Client: A tryptophan on a helix marks this site on an ester cyclase from Pseudonocardiaceae. What suits a nanobody aimed there?

Target: MTGTAHYKRLVLELCRAFNDGKISRIDDYLTPDFADLGVSAGPDWFKSSIQALRRSFKDARWDVLGLVAEGTTIVVRLRFSGVHVGDHLGVAPTRCSVSVEQVHIYEGRDGRLATHYCVRDDLELLDQLGVRPDTTMVGETKPMRKKKVAAAAL

Starting nanobody: QVQLQESGGGLVQPGSSLRLSCAASGFTFSKTDMHWVRQAPGKGPEWVSSISHTGRHTNYATSVKGRFSISRDNPSKTLYLQMNSLRPEDSAVYYCAAFVLGSSGSSLRSNLYRGQGTQVTVSS

Co-folded model of the target and the binder:
Amino acid sequence: MTGTAHYKRLVLELCRAFNDGKISRIDDYLTPDFADLGVSAGPDWFKSSIQALRRSFKDARWDVLGLVAEGTTIVVRLRFSGVHVGDHLGVAPTRCSVSVEQVHIYEGRDGRLATHYCVRDDLELLDQLGVRPDTTMVGETKPMRKKKVAAAAL
Amino acid sequence: QVQLQESGGGLVQPGSSLRLSCAASGFTFSKTDMHWVRQAPGKGPEWVSSISHTGRHTNYATSVKGRFSISRDNPSKTLYLQMNSLRPEDSAVYYCAAFVLGSSGSSLRSNLYRGQGTQVTVSS
């Protein structure tokens, strides 16, 4: 009951629950101290995140593209798709259809999933929405201004 | 830069009410979903509540549902948590939190930000 095959099945059932909208049922798959992205905020926060995505994307789906497992570590490639009908990442609804890959990493413990990390391609998502922030703006050091060399020039 | 500052905590008796506030700056508050997270000594952080950027959708942890109410005022960039019927197990440091896009130079990622927290202590 605690081998690799068991945890693979839990991950597949979790994805099915995302797609079916049966979010309350994922409590059975997660540990009470479930940690998401390094924050141990329990299963409810993870559930709230999925519900928010389902509100922002009509017909939201997480389709399994592939799954690799070793011991209690499960890595799943997913395709997230839907129609952008609610605010997401600060972008007002565009009604664009999206289809992007995500990689999710789960660790099993005591017959349940205990941690989750993911990598999402938010840049590709924004490109598909027709919105591309200037990636040079974040953390950009303002260039030294070329002052008029009036009295203060060196 | 994202700044979140919680206030309104204190020492109260069981059954009391408290209202927490979170002042936000450095991001577009009116387009950002907001969250309350709490952490008791010796325990991991626990999600309490979330509210959508418009305020239309709210969600609560089972442990607080029916007692706590999350709200927001977008013009003042302020998030609130009304806590009623407080219990000793609600004692924790309470943090407001947000996922905000674009905090890294060449990377376009949502990062989780939280404030310093405000202490709530419920004891008889």

Consultant: Every structure and binding outcome here is computed, not measured. Each variant is compared with the template, the best design so far. Residues are the binder's unless labelled as the target's.

Client: S103 in CDR3 grazes target V138. How does S103L affect the thermodynamic favourability of binding?

Consultant: It is predicted to be about the same. Leucine meets target T135 and the binder shifts, gaining a backbone hydrogen bond to target G139 but losing packing on target S48 and L126. These changes may cancel.

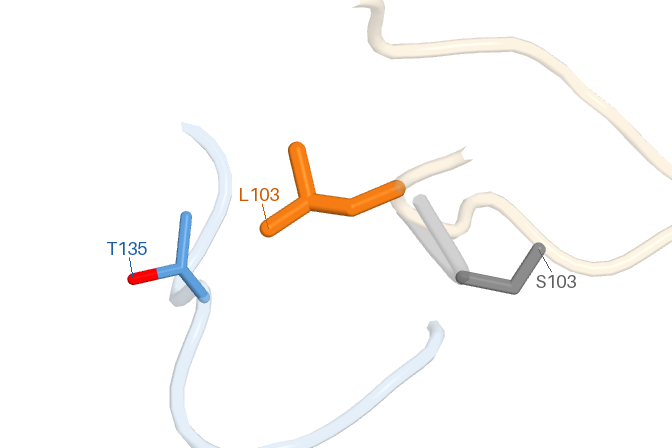
S103L beside target T135, with the old side chain gray, the new one orange and the target blue. Dashes in these pictures mark polar contacts in a single prediction; some don't hold up in repeat predictions, and the text doesn't count them.

Client: L112 in CDR3 rests against target V39 and W45. L112V would impair recognition: true?

Consultant: True, predicted recognition is impaired. No reliable binding arrangement emerges. Valine may be too short to reach this hydrophobic patch.

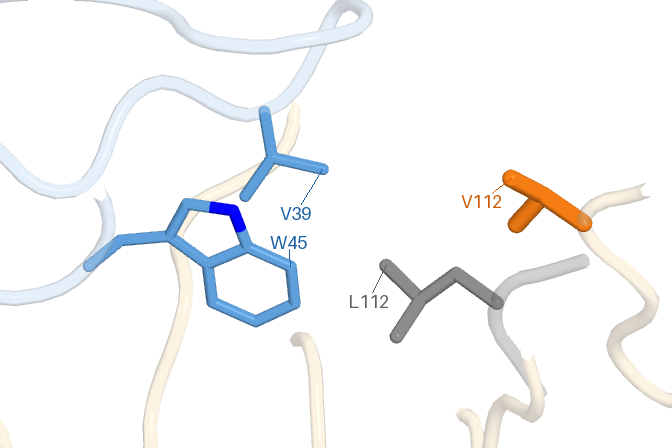
L112V with target V39 and W45.

Client: H53 in CDR2 lies against target D87 and hydrogen-bonds to it. Is H53R likely to make the binder stickier?

Consultant: No, it is predicted to be less sticky, and its placement is uncertain. Arginine's charge complements aspartate, but its length may be awkward beside this loop.

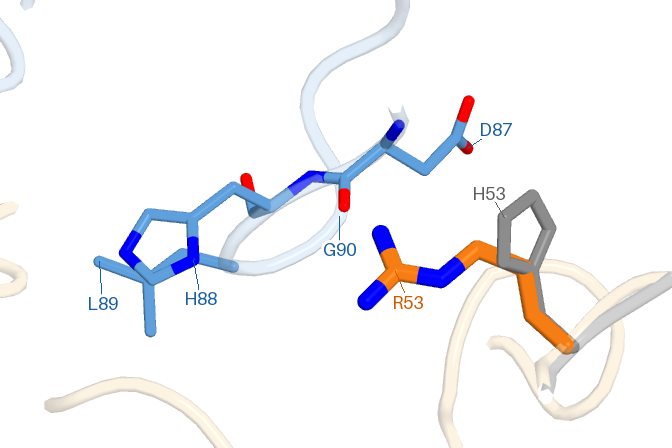
H53R overlaid on the template's pose, near target D87, H88, L89 and G90.

Client: S110 in CDR3 brushes target L89, R120 and D122. Describe the change in predicted affinity from S110M.

Consultant: Predicted affinity falls. There is no dependable pose to inspect, though methionine could crowd a spot where serine fits.

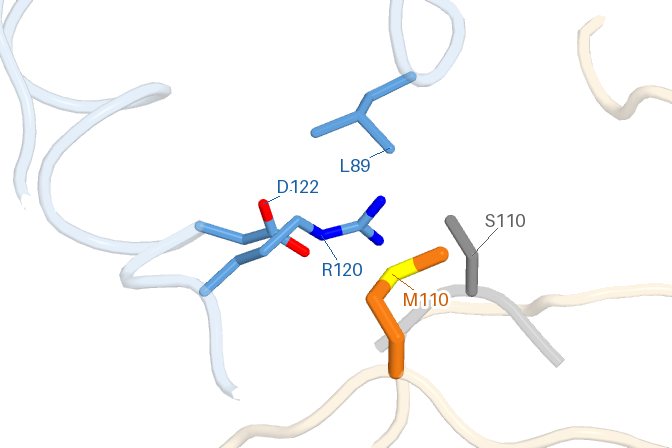
S110M with target L89, R120 and D122.

Client: S50 in CDR2 just reaches target S48. By your best estimate, does S50L strengthen, weaken or preserve binding?

Consultant: It weakens binding, by this prediction. The binder finds no convincing position, perhaps because leucine needs more room than the target helix leaves.

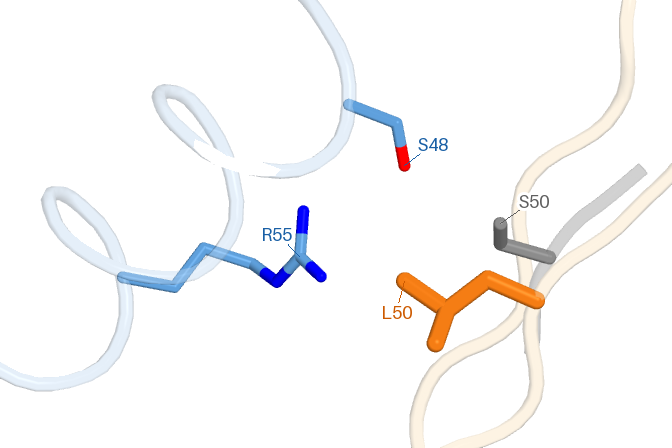
S50L with target S48 and R55.

Client: Back to L112, against target V39 and W45. What does L112T do to the favourability of binding?

Consultant: Computed favourability goes down, and the pose is unresolved. Threonine is short and branched like valine, and polar too, so this patch probably needs a longer hydrophobic side chain.

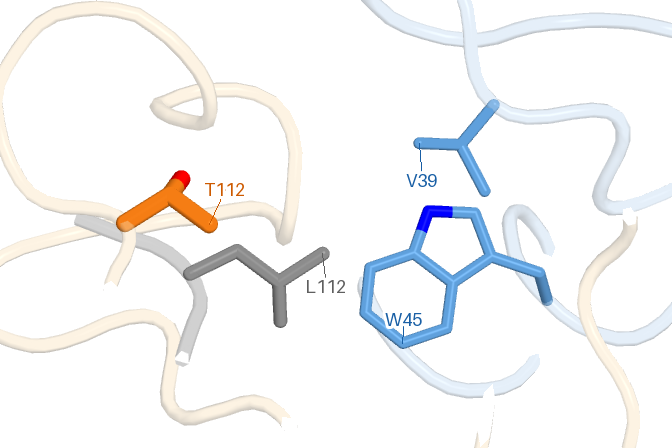
L112T with target V39 and W45.

Client: D33 in CDR1 has no consistent target contact. Is it true that D33L would impair recognition?

Consultant: True, as modelled. No trustworthy pose results, and the contacts don't explain why.

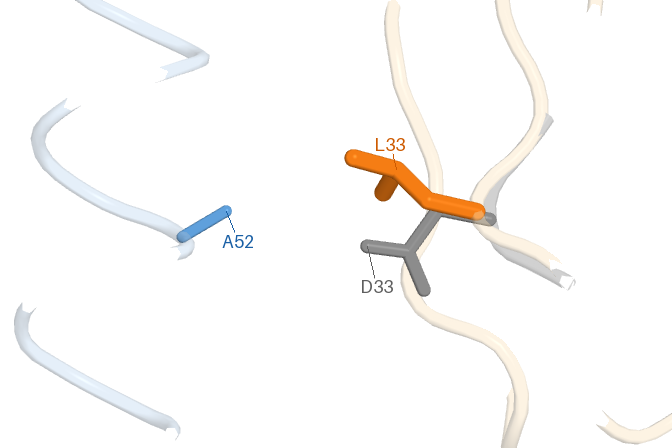
D33L overlaid on the template's pose, near target A52.

Client: G102 in CDR3 skims target V138. Would G102E make the binder stickier?

Consultant: Yes, it is predicted to be far stickier, and becomes the template. Glutamate itself holds no stable contact. The binder repositions: S52 hydrogen-bonds to target D87, T54 settles against that same aspartate, and L108 leaves target L126. Replacing flexible glycine may favor a useful loop shape.

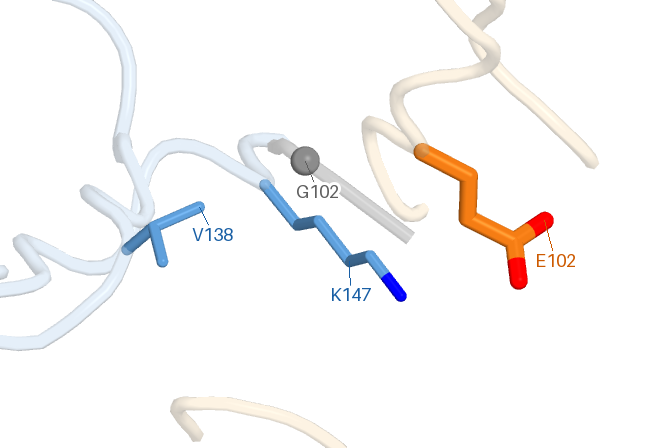
G102E with target V138 and K147.

Client: In this template, S103 has no lasting target contact. How does predicted affinity change with S103F?

Consultant: Predicted affinity rises, so the template is now G102E/S103F. Phenylalanine lies against target L123, and as the pose shifts, L108 meets target D122. The ring probably covers hydrophobic surface that serine cannot. Leucine made little difference here, but on another template, so the comparison is imperfect.

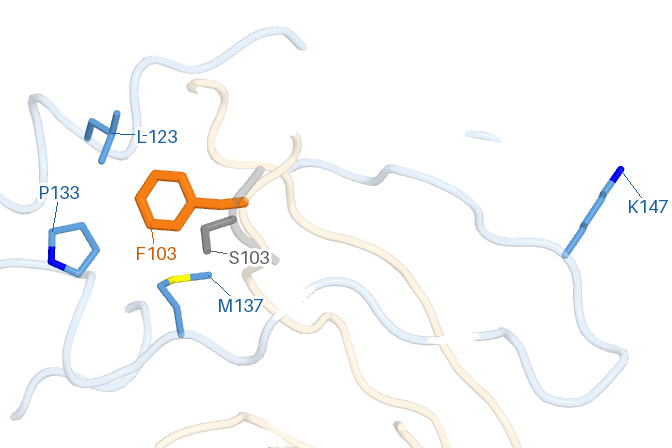
S103F with target L123, P133, M137 and K147.

Client: G26 in CDR1 lightly touches target V138. Would you expect G26E to strengthen, weaken or preserve binding?

Consultant: It roughly preserves predicted binding, and the template stays. Glutamate finds no steady partner, while L112 slips off target V39. Position 26 seems peripheral.

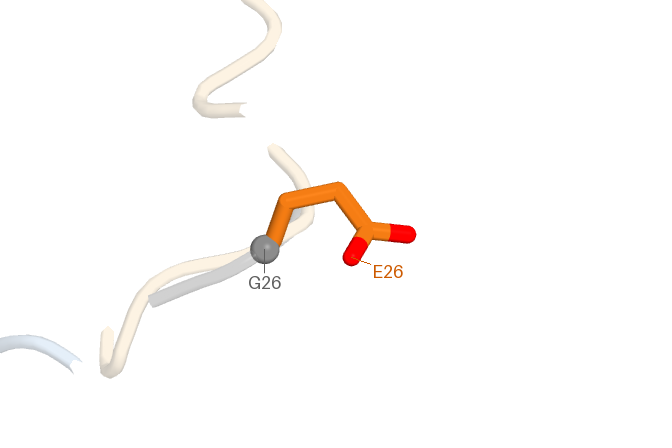
G26E, with no target residue close enough to draw.

Client: E102 sits at the edge of target V138, G139 and K148. How is binding favourability affected by E102T?

Consultant: It goes down in the prediction. Threonine nestles against target G139 and T141, and the shifted binder gains other contacts along that stretch. However, T54 and H57 lose their packing on target D87, and N59 its hydrogen bond to target Q51. Those CDR2 losses may outweigh the gains.

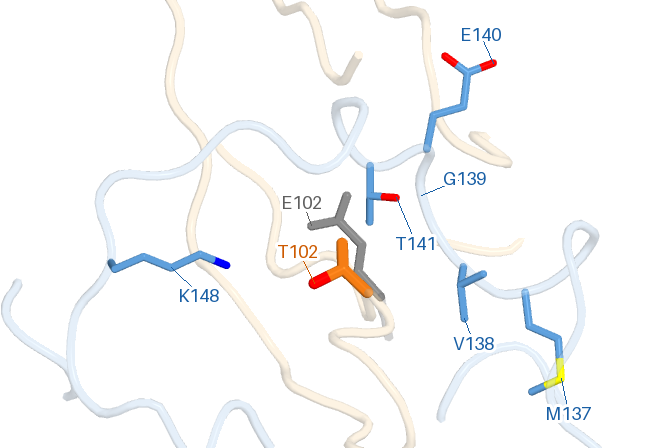
E102T with target M137 through T141 and K148.

Client: H53 now leans on target D87, G90 and V91. H53N would impair recognition: true?

Consultant: Not true; predicted recognition stays about steady, and the template keeps histidine. Asparagine only brushes target D87 and G90, and T54 and H57 let go of target D87. A new hydrogen bond from T28 to the backbone of target V138 may compensate.

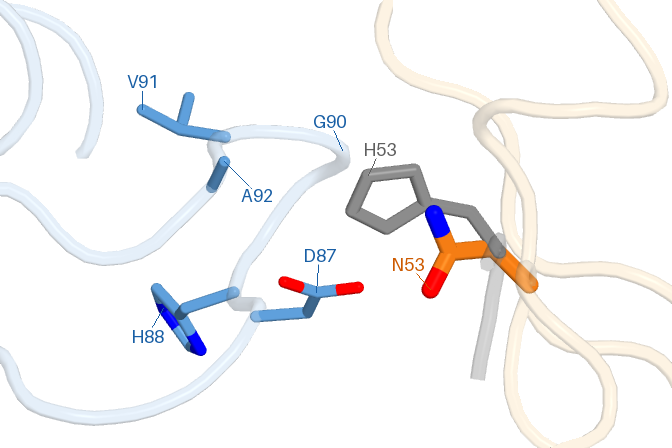
H53N with target D87, H88, G90, V91 and A92.

Client: Y113 in CDR3 grazes target K148. Is Y113H likely to make the binder stickier?

Consultant: No, predicted stickiness is essentially unchanged, so tyrosine stays. Histidine has no regular contact. In a shifted pose, T28 hydrogen-bonds to target V138 and K31 forms a salt bridge with target E140, while T54 and H57 release target D87. It looks like an even trade.

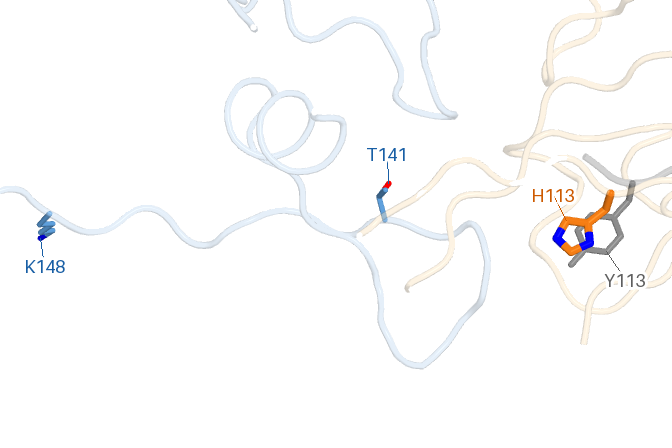
Y113H with target T141 and K148.

Client: L112 currently rests on target V39 alone. Describe what L112Y does to predicted affinity.

Consultant: Predicted affinity rises, and L112Y joins the template. Tyrosine spans target V39 and W45. Backbone hydrogen bonding appears between W47 and target A41, and T28 bonds to the backbone of target V138. The ring probably supplies reach that valine and threonine lack, along with an aromatic partner for the tryptophan.

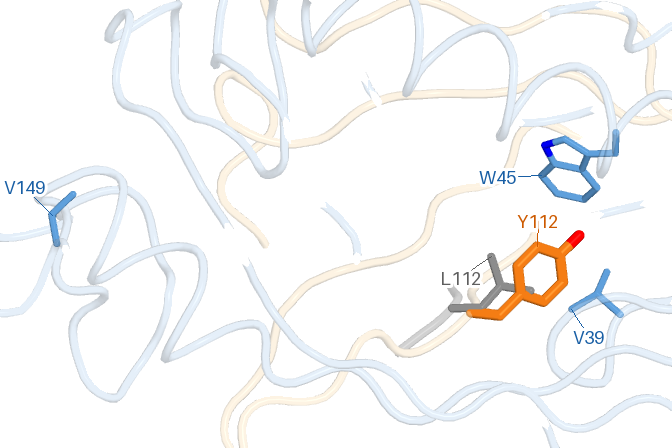
L112Y with target V39, W45 and V149.

Client: L101 in CDR3 presses on target L89. What is your estimate for L101V: stronger, weaker or preserved binding?

Consultant: Weaker, as computed. Valine loses that packing and merely skims target M137, while T28 loses its bond to target V138. Leucine's extra length seems necessary to reach its hydrophobic partner.

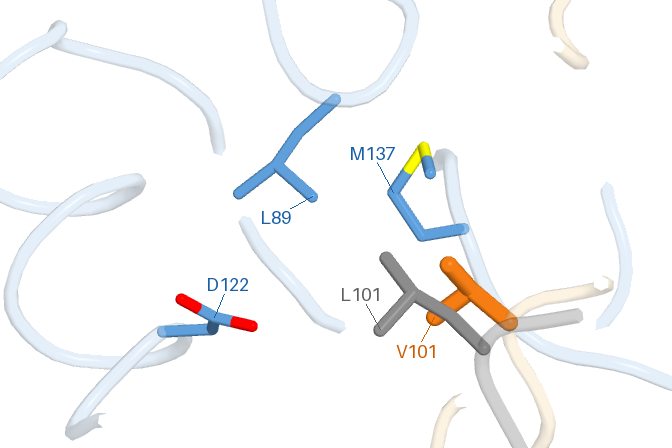
L101V with target L89, D122 and M137.

Client: H53 contacts target D87, G90 and V91, and now hydrogen-bonds to that glycine's backbone. How does H53S affect binding favourability?

Consultant: It is largely unaffected in the prediction, and the template stands. Serine scarcely reaches target D87. S52 loses its hold on that aspartate and T28 its bond to target V138, while L108 gains packing on target P133. Histidine's contacts appear dispensable: smaller polar residues are tolerated, though long arginine fares worse on the starting template.

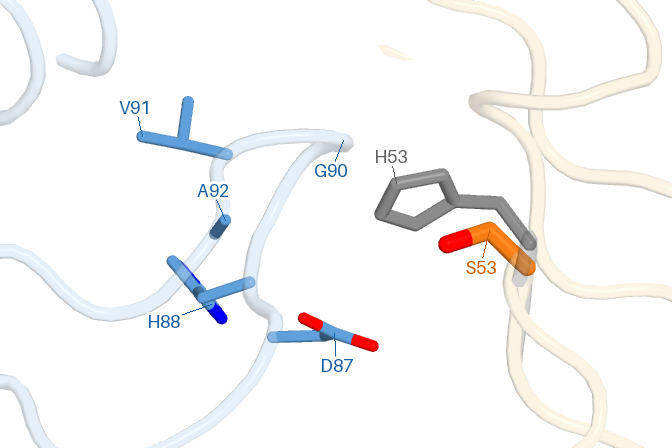
H53S with target D87, H88, G90, V91 and A92.

Client: Which design ranks highest overall?

Consultant: G102E/S103F/L112Y, which has a confidently modelled interface and is predicted to bind far better than the start.

Its sequence: QVQLQESGGGLVQPGSSLRLSCAASGFTFSKTDMHWVRQAPGKGPEWVSSISHTGRHTNYATSVKGRFSISRDNPSKTLYLQMNSLRPEDSAVYYCAAFVLEFSGSSLRSNYYRGQGTQVTVSS

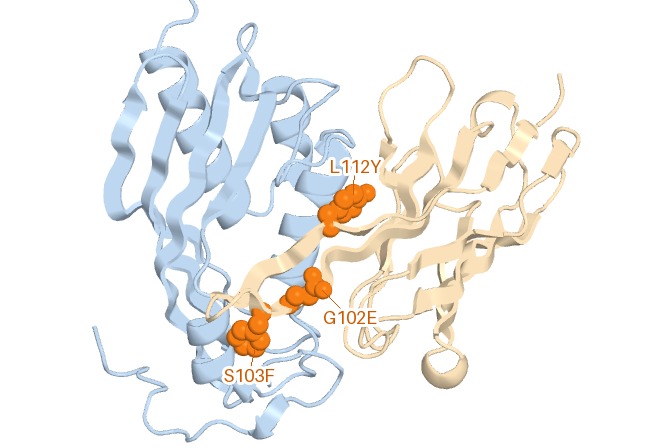
The whole complex, with the target pale blue, the binder pale orange and the G102E/S103F/L112Y side chains as orange spheres.

Client: What does this target want from a binder?

Consultant: The predictions favor aromatic and hydrophobic cover around target W45, supplied by the binder's H35, V37, W47, F99 and Y112. Elsewhere in CDR3, they favor leucine at 101 against target L89, and phenylalanine at 103, which joins L108 on target L123. Glutamate at 102 brings the largest predicted gain, apparently indirectly.

The polar side centers on target D87, which takes hydrogen bonds from the binder's S52 and T54 and a salt bridge from its R56, while N59 bonds to target Q51. Those roles rest on modelled contacts, since no variant mutates these positions.

The predictions argue against shortening 101 or 112, putting bulky hydrophobic residues in place of S50 or S110, and using leucine at 33, arginine at 53 or threonine at 102. New contacts around target V138 bring no predicted advantage in the variants where CDR2 also loosens its grip on target D87.